# Editing a minibinder against a Brucella periplasmic protein

The target is the 26 kDa periplasmic immunogenic protein of Brucella abortus.

Target sequence: QENQMTTQPARIAVTGEGMMTASPDMAILNLSVLRQAKTAREAMTANNEAMTKVLDAMKKAGIEDRDLQTGGIDIQPIYVYPDDKNNLKEPTITGYSVSTSLTVRVRELANVGKILDESVTLGVNQGGDLNLVNDNPSAVINEARKRAVANAIAKAKTLADAAGVGLGRVVEISELSRPPMPMPIARGQFRTMLAAAPDNSVPIAAGENSYNVSVNVVFEIK

Starting binder: SRAEMLRRRLARLEARFERAVEKLIELRRENDSGNDEEARRISRKIKRLFSMMFRVKLELEREEQQ

The two are predicted to dock like this:
Amino acid sequence: QENQMTTQPARIAVTGEGMMTASPDMAILNLSVLRQAKTAREAMTANNEAMTKVLDAMKKAGIEDRDLQTGGIDIQPIYVYPDDKNNLKEPTITGYSVSTSLTVRVRELANVGKILDESVTLGVNQGGDLNLVNDNPSAVINEARKRAVANAIAKAKTLADAAGVGLGRVVEISELSRPPMPMPIARGQFRTMLAAAPDNSVPIAAGENSYNVSVNVVFEIK
Amino acid sequence: SRAEMLRRRLARLEARFERAVEKLIELRRENDSGNDEEARRISRKIKRLFSMMFRVKLELEREEQQ
């Protein structure tokens, strides 16, 4: 490490916040094909046949391969459970259920309805989730960055004016755009000693395209 | 018939869905920031309508198979 000088210029350090949202321009559909049969092989064969028809129709509708993603196969036994009328002693397997998921990126929102109709007609019978997103969020994120820096400058000017000093040149800019860490906290129980963590579990609507940027900016004082 | 009622309900949902999508496209074209709350509201409506259409379409397919 180099020799640290003890003299540092006077500085103002602030955190600026910027936010930008954008209207979505693309839809992501999550669709699934579920088939049931007496054996797992029969259920899987039926599932593969339906999925093939769905994939072929999507491609004929102009959806590119990169916009189609199949998920893994989920195979589950089907049980009949004991009750008063069936004389069963224990859960009994009567068949198998096979499900395969498909993610479809629809780049023209006007086509979503047609894609749904064709999917169900050809065998999609599970899922049906739609998420609206931005295809290219870079411009929106860059605007949020600009707003964050402008916010920081405004804060620094207010501080400098109140302190009776001038605001000098920017010495440092660093960006803090990190995702929040997951932190599950059990309700109604004594918590360990964490920095005062009140319960803020308010649901946030899914599918929002809100971009937040925080910057740390350091200015010289004049 | 039940199938006819389902077809009519589906057609009404599709019309609402199409209008909501058109509104979202217009909001995107007009402004990239000034209509944020309206765009979110319309997006939630589109998502809800899509789910309703999916369920009605599935029920219609079952009725036509009887």
């Amino acid at each position: 490490q180099e020799n640290q000088m003890t003299t540092q210029p006077a500085r103002i350090a602030v955190t600026g916040e910027g936010m930008m949202t954008a209207s979505p321009d693309m839809a992501i559909l999550n669709l699934s094909v579920l088939r049931q049969a007496k054996t797992a092989r029969e259920a899987m064969t039926a599932n593969n046949e339906a999925m093939t028809k769905v994939l072929d129709a999507m491609k004929k509708a102009g959806i590119e391969d990169r916009d189609l993603q199949t998920g893994g196969i989920d195979i589950q036994p089907i049980y009949v459970y004991p009750d008063d009328k069936n004389n069963l002693k224990e859960p009994t397997i009567t068949g198998y259920s096979v499900s395969t998921s498909l993610t479809v990126r629809v780049r023209e929102l006007a086509n979503v309805g047609k894609i749904l109709d064709e999917s169900v007609t050809l065998g999609v019978n599970q899922g049906g989730d739609l998420n609206l997103v931005n295809d290219n969020p870079s411009a929106v994120i860059n605007e949020a960055r600009k707003r964050a820096v402008a916010n920081a400058i405004a804060k620094a000017k207010t501080l400098a004016d109140a302190a009776g000093v001038g605001l000098g040149r920017v010495v440092e800019i660093s960006e803090l755009s990190r995702p929040p860490m997951p932190m599950p906290i059990a309700r109604g129980q004594f918590r360990t000693m964490l920095a005062a963590a009140p319960d803020n579990s308010v649901p946030i609507a899914a599918g929002e395209n809100s971009y937040n940027v925080s910057v740390n900016v350091v200015f010289e004082i004049k | 018939s039940r199938a006819e009622m389902l077809r009519r309900r589906l057609a009404r949902l599709e019309a609402r869905f199409e209008r909501a999508v058109e509104k979202l496209i217009e909001l995107r074209r007009e402004n990239d920031s000034g209509n944020d709350e309206e765009a979110r509201r319309i997006s939630r409506k589109i998502k809800r309508l899509f789910s309703m259409m999916f369920r009605v379409k599935l029920e219609l397919e079952r009725e036509e198979q009887q």

All structures and effects on binding here are computed predictions, not measurements.

## 1. V21I

Binder V21, in the first helix, rests against target L109. Let's talk about V21I: it is predicted to help binding. Isoleucine keeps the same partner, and its extra carbon probably fills the space beside that leucine better. This mutant becomes the parent sequence, on which further edits are made.

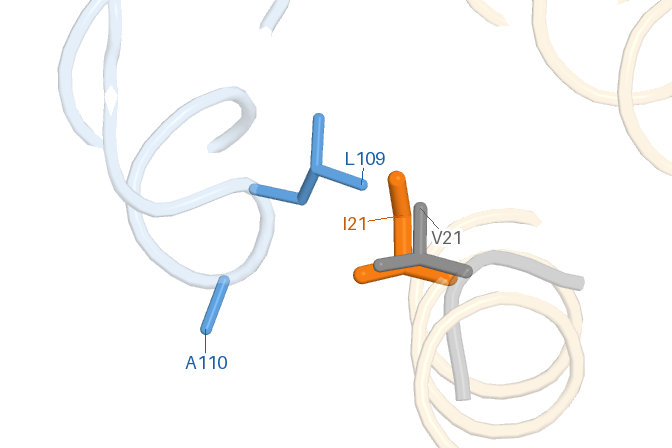
V21I beside target L109 and A110, with the old side chain gray, the new one orange and target residues blue. Only one of the repeated predictions is pictured each time, with dashes for its possible hydrogen bonds; the text follows the consensus of the predictions, so the two can differ.

## 2. F17K

Binder F17, a turn earlier, lies against target V112. Put simply, F17K makes the modelled binder stick far less tightly. No reliable bound arrangement emerges, plausibly because a charged lysine is a poor substitute for a ring on this nonpolar surface. F17 stays.

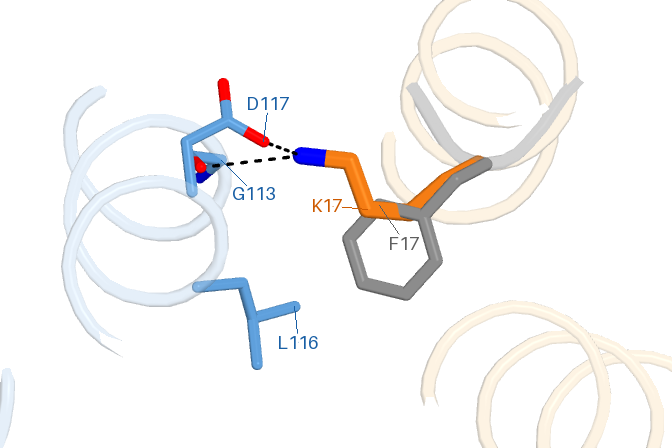
F17K near target G113, L116 and D117, with the old binder laid onto the new pose.

## 3. L58S

Binder L58, in the second helix, contacts target V120 and N125. The predicted outcome of L58S for target engagement is essentially no change. Serine only grazes V120, which suggests that leucine's full bulk is dispensable. The parent sequence stands.

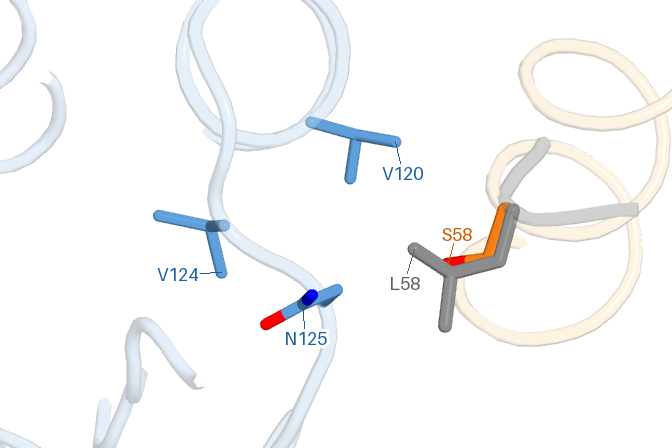
L58S beside target V120, V124 and N125.

## 4. F50W

Binder F50, in the second helix, sits among target L29, V112, L116 and the strand from G128 to L130. The F50W mutant is a weaker predicted binder than the parent sequence. Tryptophan keeps those partners and adds a hydrogen bond to the target's G127 backbone, so the contacts do not explain the loss. The larger ring may fit less comfortably. F50 stays.

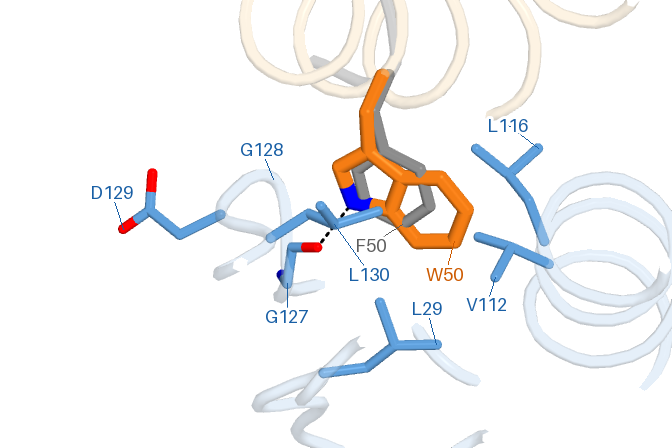
F50W among target L29, V112, L116 and G127 to L130.

## 5. D36T

Binder D36, in the loop between the helices, hydrogen bonds to target T21. Relative to the parent sequence, D36T hardly alters the computed association. Threonine leans on T21 without that bond, while binder R40 and R44 gain salt bridges to target E208. These changes may offset one another, and the edit is not kept.

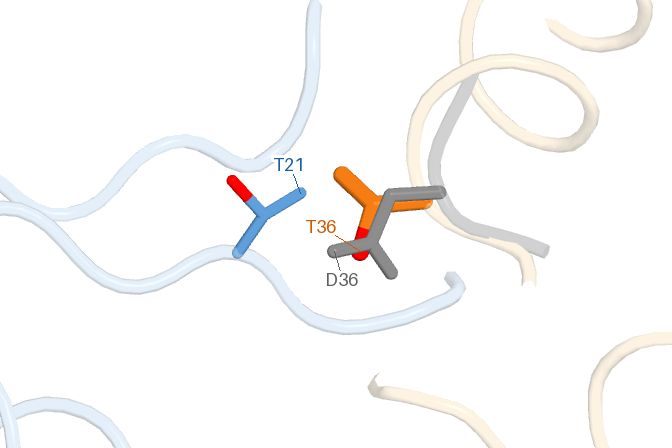
D36T beside target T21.

## 6. D36T and E61Y

Binder D36 bonds to target T21, while E61, late in the second helix, brushes target V120 and T121. Let's talk about D36T combined with E61Y: the pair is expected to hurt binding. Threonine here preserves the hydrogen bond, and tyrosine merely skims T121. Since D36T alone is neutral, the likely cost is E61Y, at least in this combination, as it adds a large ring with little to rest on. Neither edit is kept.

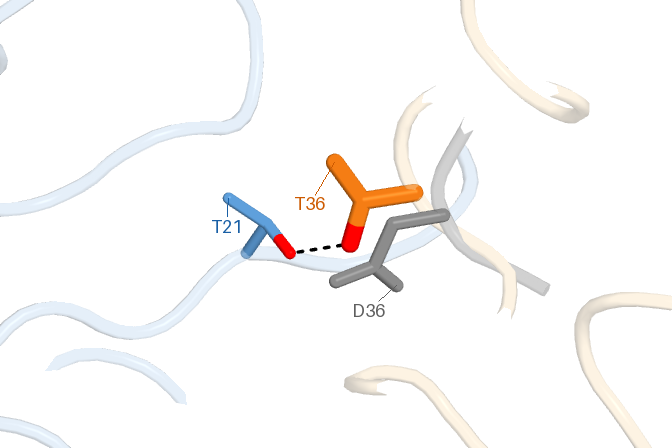
D36T in the double mutant, beside target T21.

## 7. L24N

Binder L24, in the first helix, touches target P24. Put simply, L24N leaves the modelled binder sticking about as before. Asparagine still touches P24 and hydrogen bonds to its backbone, perhaps compensating for the lost nonpolar surface. The parent sequence is unchanged.

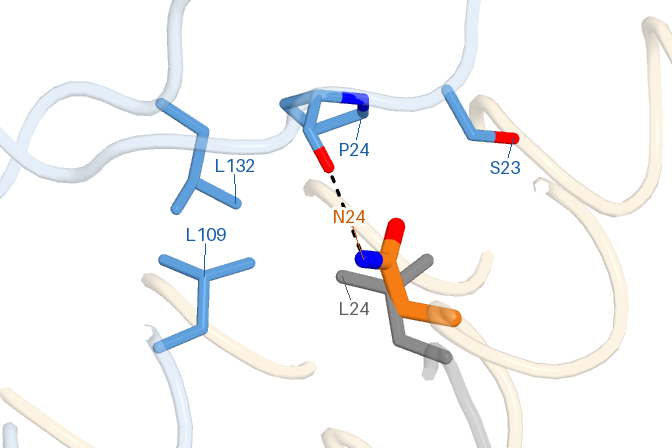
L24N near target S23, P24, L109 and L132.

## 8. F54H

Binder F54, in the second helix, covers target L116, V120 and the stretch from V124 to G128. The predicted outcome of F54H for engagement is a large loss. The mutant cannot be placed on the target with confidence. Histidine is smaller and more polar, and probably covers this water-avoiding patch poorly. F54 stays.

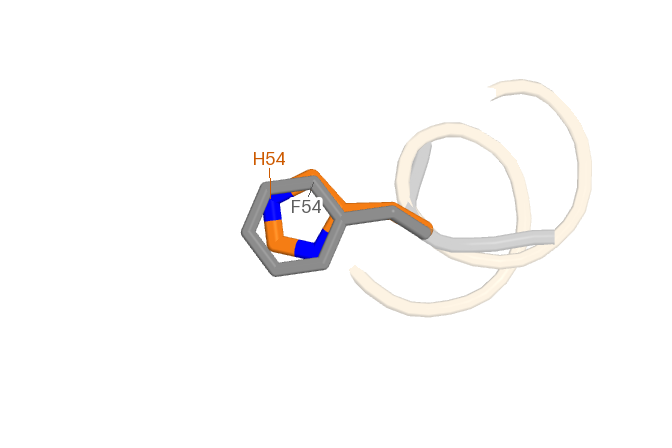
F54H, with the old binder laid onto the new pose and no target residue close enough to draw.

## 9. L24W and R40L

Binder L24 meets target P24, and R40, early in the second helix, lightly contacts target T21, G207 and S210. The L24W and R40L mutant is a far weaker predicted binder than the parent sequence. Tryptophan reaches target L132 as well as P24, and leucine meets target P184, A206 and G207. However, binder D36 loses its bond to T21 and lies near the similarly charged target E208. Repulsion may contribute, but neither edit can be singled out. Both are dropped.

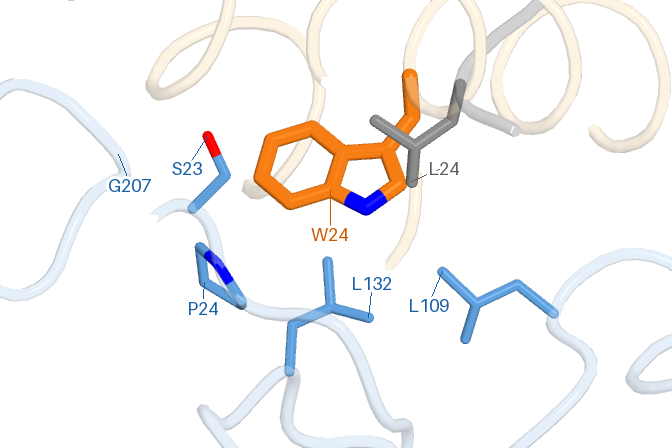
L24W near target S23, P24, L109, L132 and G207.

## 10. F54W

Binder F54 spans the target's helical L116 and V120 and the neighbouring V124 to G128. Relative to the parent sequence, F54W greatly weakens the computed association. Tryptophan reaches target L31 and bonds to the G127 backbone, but gives up target N125 and Q126. Taken with histidine, this suggests a site suited to both the size and the nonpolar character of phenylalanine, which stays.

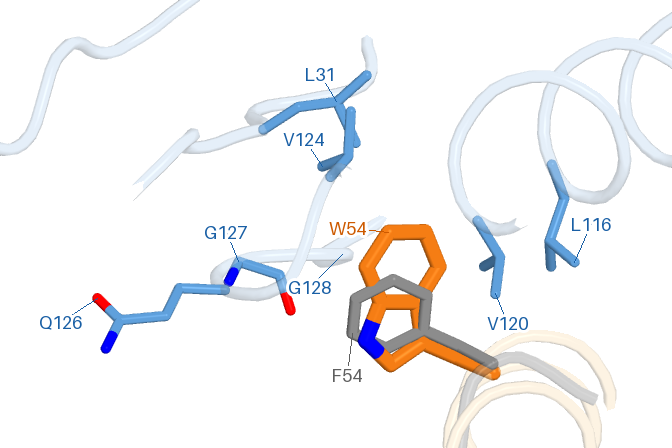
F54W among target L31, L116, V120, V124 and Q126 to G128.

## 11. I46Y

Binder I46, in the second helix, presses against L132 on a target strand. Let's talk about I46Y: it is predicted to hurt binding badly. There is no dependable pose from which to read contacts, but the long, polar-tipped ring may not fit where isoleucine does. I46 stays.

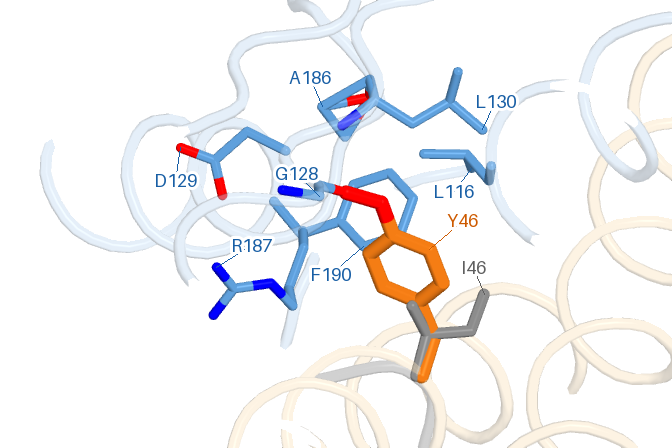
I46Y near target L116, G128 to L130, A186, R187 and F190, with the old binder laid onto the new pose.

## 12. G34A and N35Y

Binder loop residues G34 and N35 make no lasting contact with the target. Put simply, G34A with N35Y makes the modelled binder stick slightly more tightly. Tyrosine lies across target T21 to P24 and N209, alanine grazes target S23, and binder D36 loses its bond to T21. The ring's broad contact may help, and alanine may stiffen the loop, but this mutant does not separate the two. Both edits enter the parent sequence.

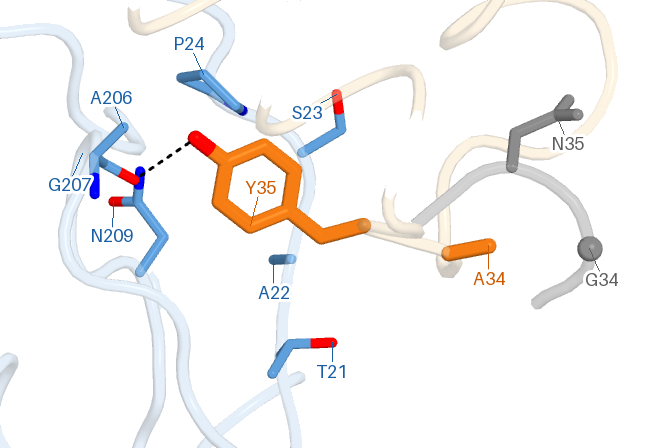
N35Y and G34A near target T21 to P24 and N209, with the old binder laid onto the new pose.

## 13. L58V

Binder L58 still rests on target V120 and N125. The predicted outcome of L58V for engagement is an improvement. Valine retains both partners, and binder E61 now settles on V120. A compact nonpolar side chain may allow a closer fit while preserving contacts that serine largely gives up. L58V joins the parent sequence.

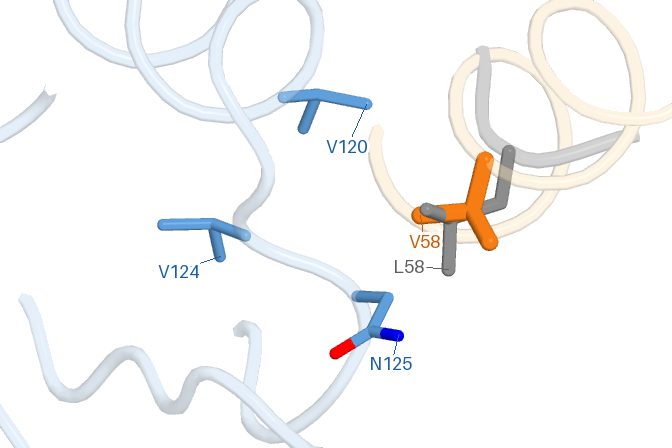
L58V beside target V120, V124 and N125.

## 14. R28F and K47E

Binder R28, in the first helix, contacts target S23 and D25, while K47, in the second, contacts target L130. The R28F and K47E mutant is a weaker predicted binder than the parent sequence. Phenylalanine exchanges D25 for target P24, and glutamate adds target N131 and a bond to the L132 backbone. Removing a positive charge near D25 could be costly, though either edit may be responsible. Neither is kept.

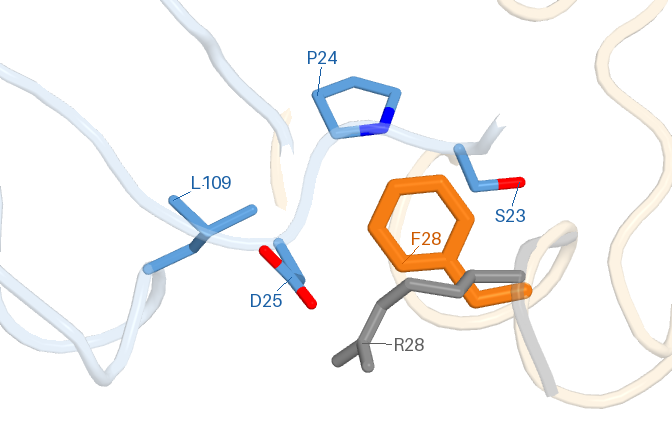
R28F near target S23, P24, D25 and L109.

## 15. F50P and M53V

Binder F50 nestles among target L29, V112, L116 and G128 to L130, while M53, a turn later, just reaches L116. Relative to the parent sequence, F50P with M53V greatly weakens the computed association. Proline retains only L29 and L130, and valine skims target L116 and V120. The binder shifts, and its Y35 loses several partners. Proline removes the ring and tends to disrupt helices, making it a plausible but unproven cause. Both edits are dropped.

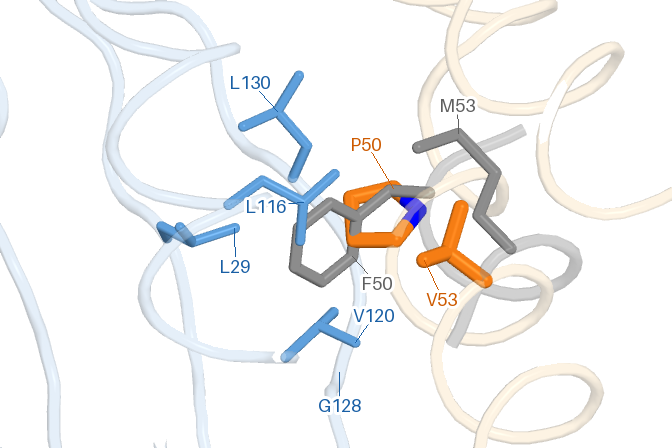
F50P and M53V near target L29, L116, V120, G128 and L130, with the old binder laid onto the new pose.

## 16. A34Y

Binder A34, in the loop, makes glancing contact with target S23. Let's talk about A34Y: it does not appreciably change predicted binding. Tyrosine only brushes target M20, T21 and S23, so it probably buries too little surface to matter. A34 stays.

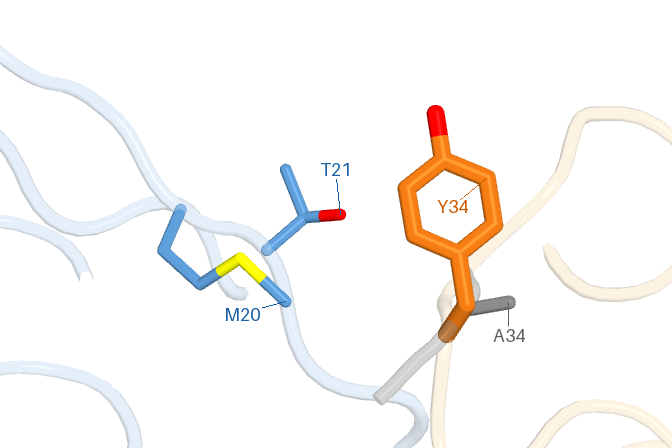
A34Y beside target M20 and T21.

## 17. Y35S and V58I

Binder Y35 covers target T21 to P24, E208 and N209, while V58 meets target V120 and N125. Put simply, Y35S with V58I makes the modelled binder stick less tightly. Serine has no stable target contact. Isoleucine keeps valine's partners, although binder E61 loses its packing against V120. The result fits a useful role for the tyrosine, but V58I may share the cost. The parent sequence stands.

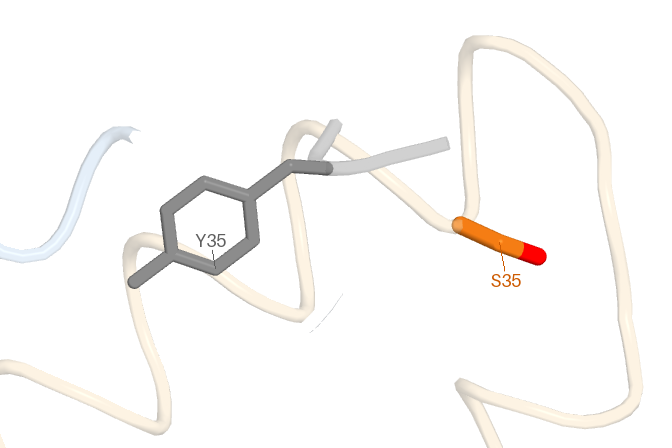
Y35S, with the old binder laid onto the new pose and no target residue close enough to draw.

## 18. R40N

Binder R40 now lies at the edge of target E208. The predicted outcome of R40N for engagement is little or no change. Asparagine bonds to the target's A206 backbone and touches G207, while binder Y35 loses packing with target T21, A22 and P24. Gains and losses may cancel, and the edit is not kept.

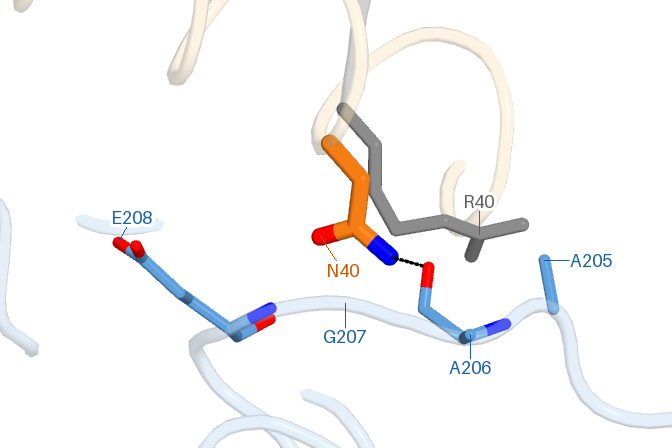
R40N beside target A205 to E208.

## What this target wants from a binder

The best design is mutant 13, which carries V21I, G34A, N35Y and L58V. Its modelled interface is confident, and it is predicted to bind far better than the start.

Final binder: SRAEMLRRRLARLEARFERAIEKLIELRRENDSAYDEEARRISRKIKRLFSMMFRVKVELEREEQQ

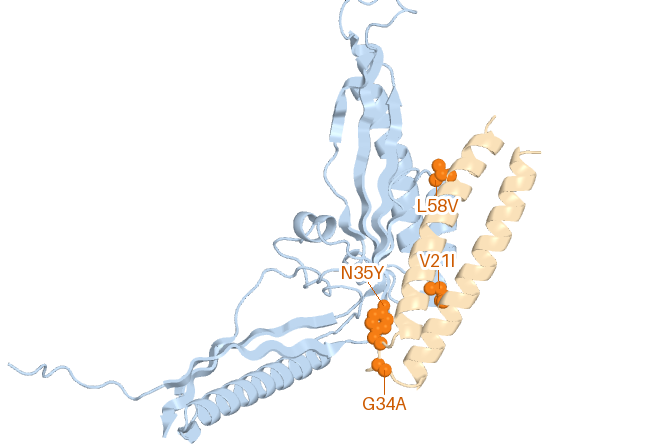
The final complex, with the target pale blue, the binder pale orange and side chains that differ from the start as orange spheres.

The predictions favor a closely fitted nonpolar core. Binder F50 and F54 cover the surface between the target helix bearing V112, L116 and V120 and the stretch from V124 to L130. Binder F17 on target V112 and binder I46 on target L130 and L132 extend that core.

Around it, they favor modest adjustments of size: isoleucine at binder position 21 against target L109, and valine at 58 against target V120 and N125. In the binder loop, A34 with Y35 is slightly preferred, with the tyrosine lying along target T21 to P24. Binder positions 24, 36 and 40 each accept a small polar replacement without predicted benefit.

The predictions disfavor lysine at binder position 17, tyrosine at 46, histidine at 54 and tryptophan at 50 or 54, and proline within the second helix is suspect. An added hydrogen bond is no assurance of better predicted binding, since both core tryptophans gain one and still fare worse than phenylalanine.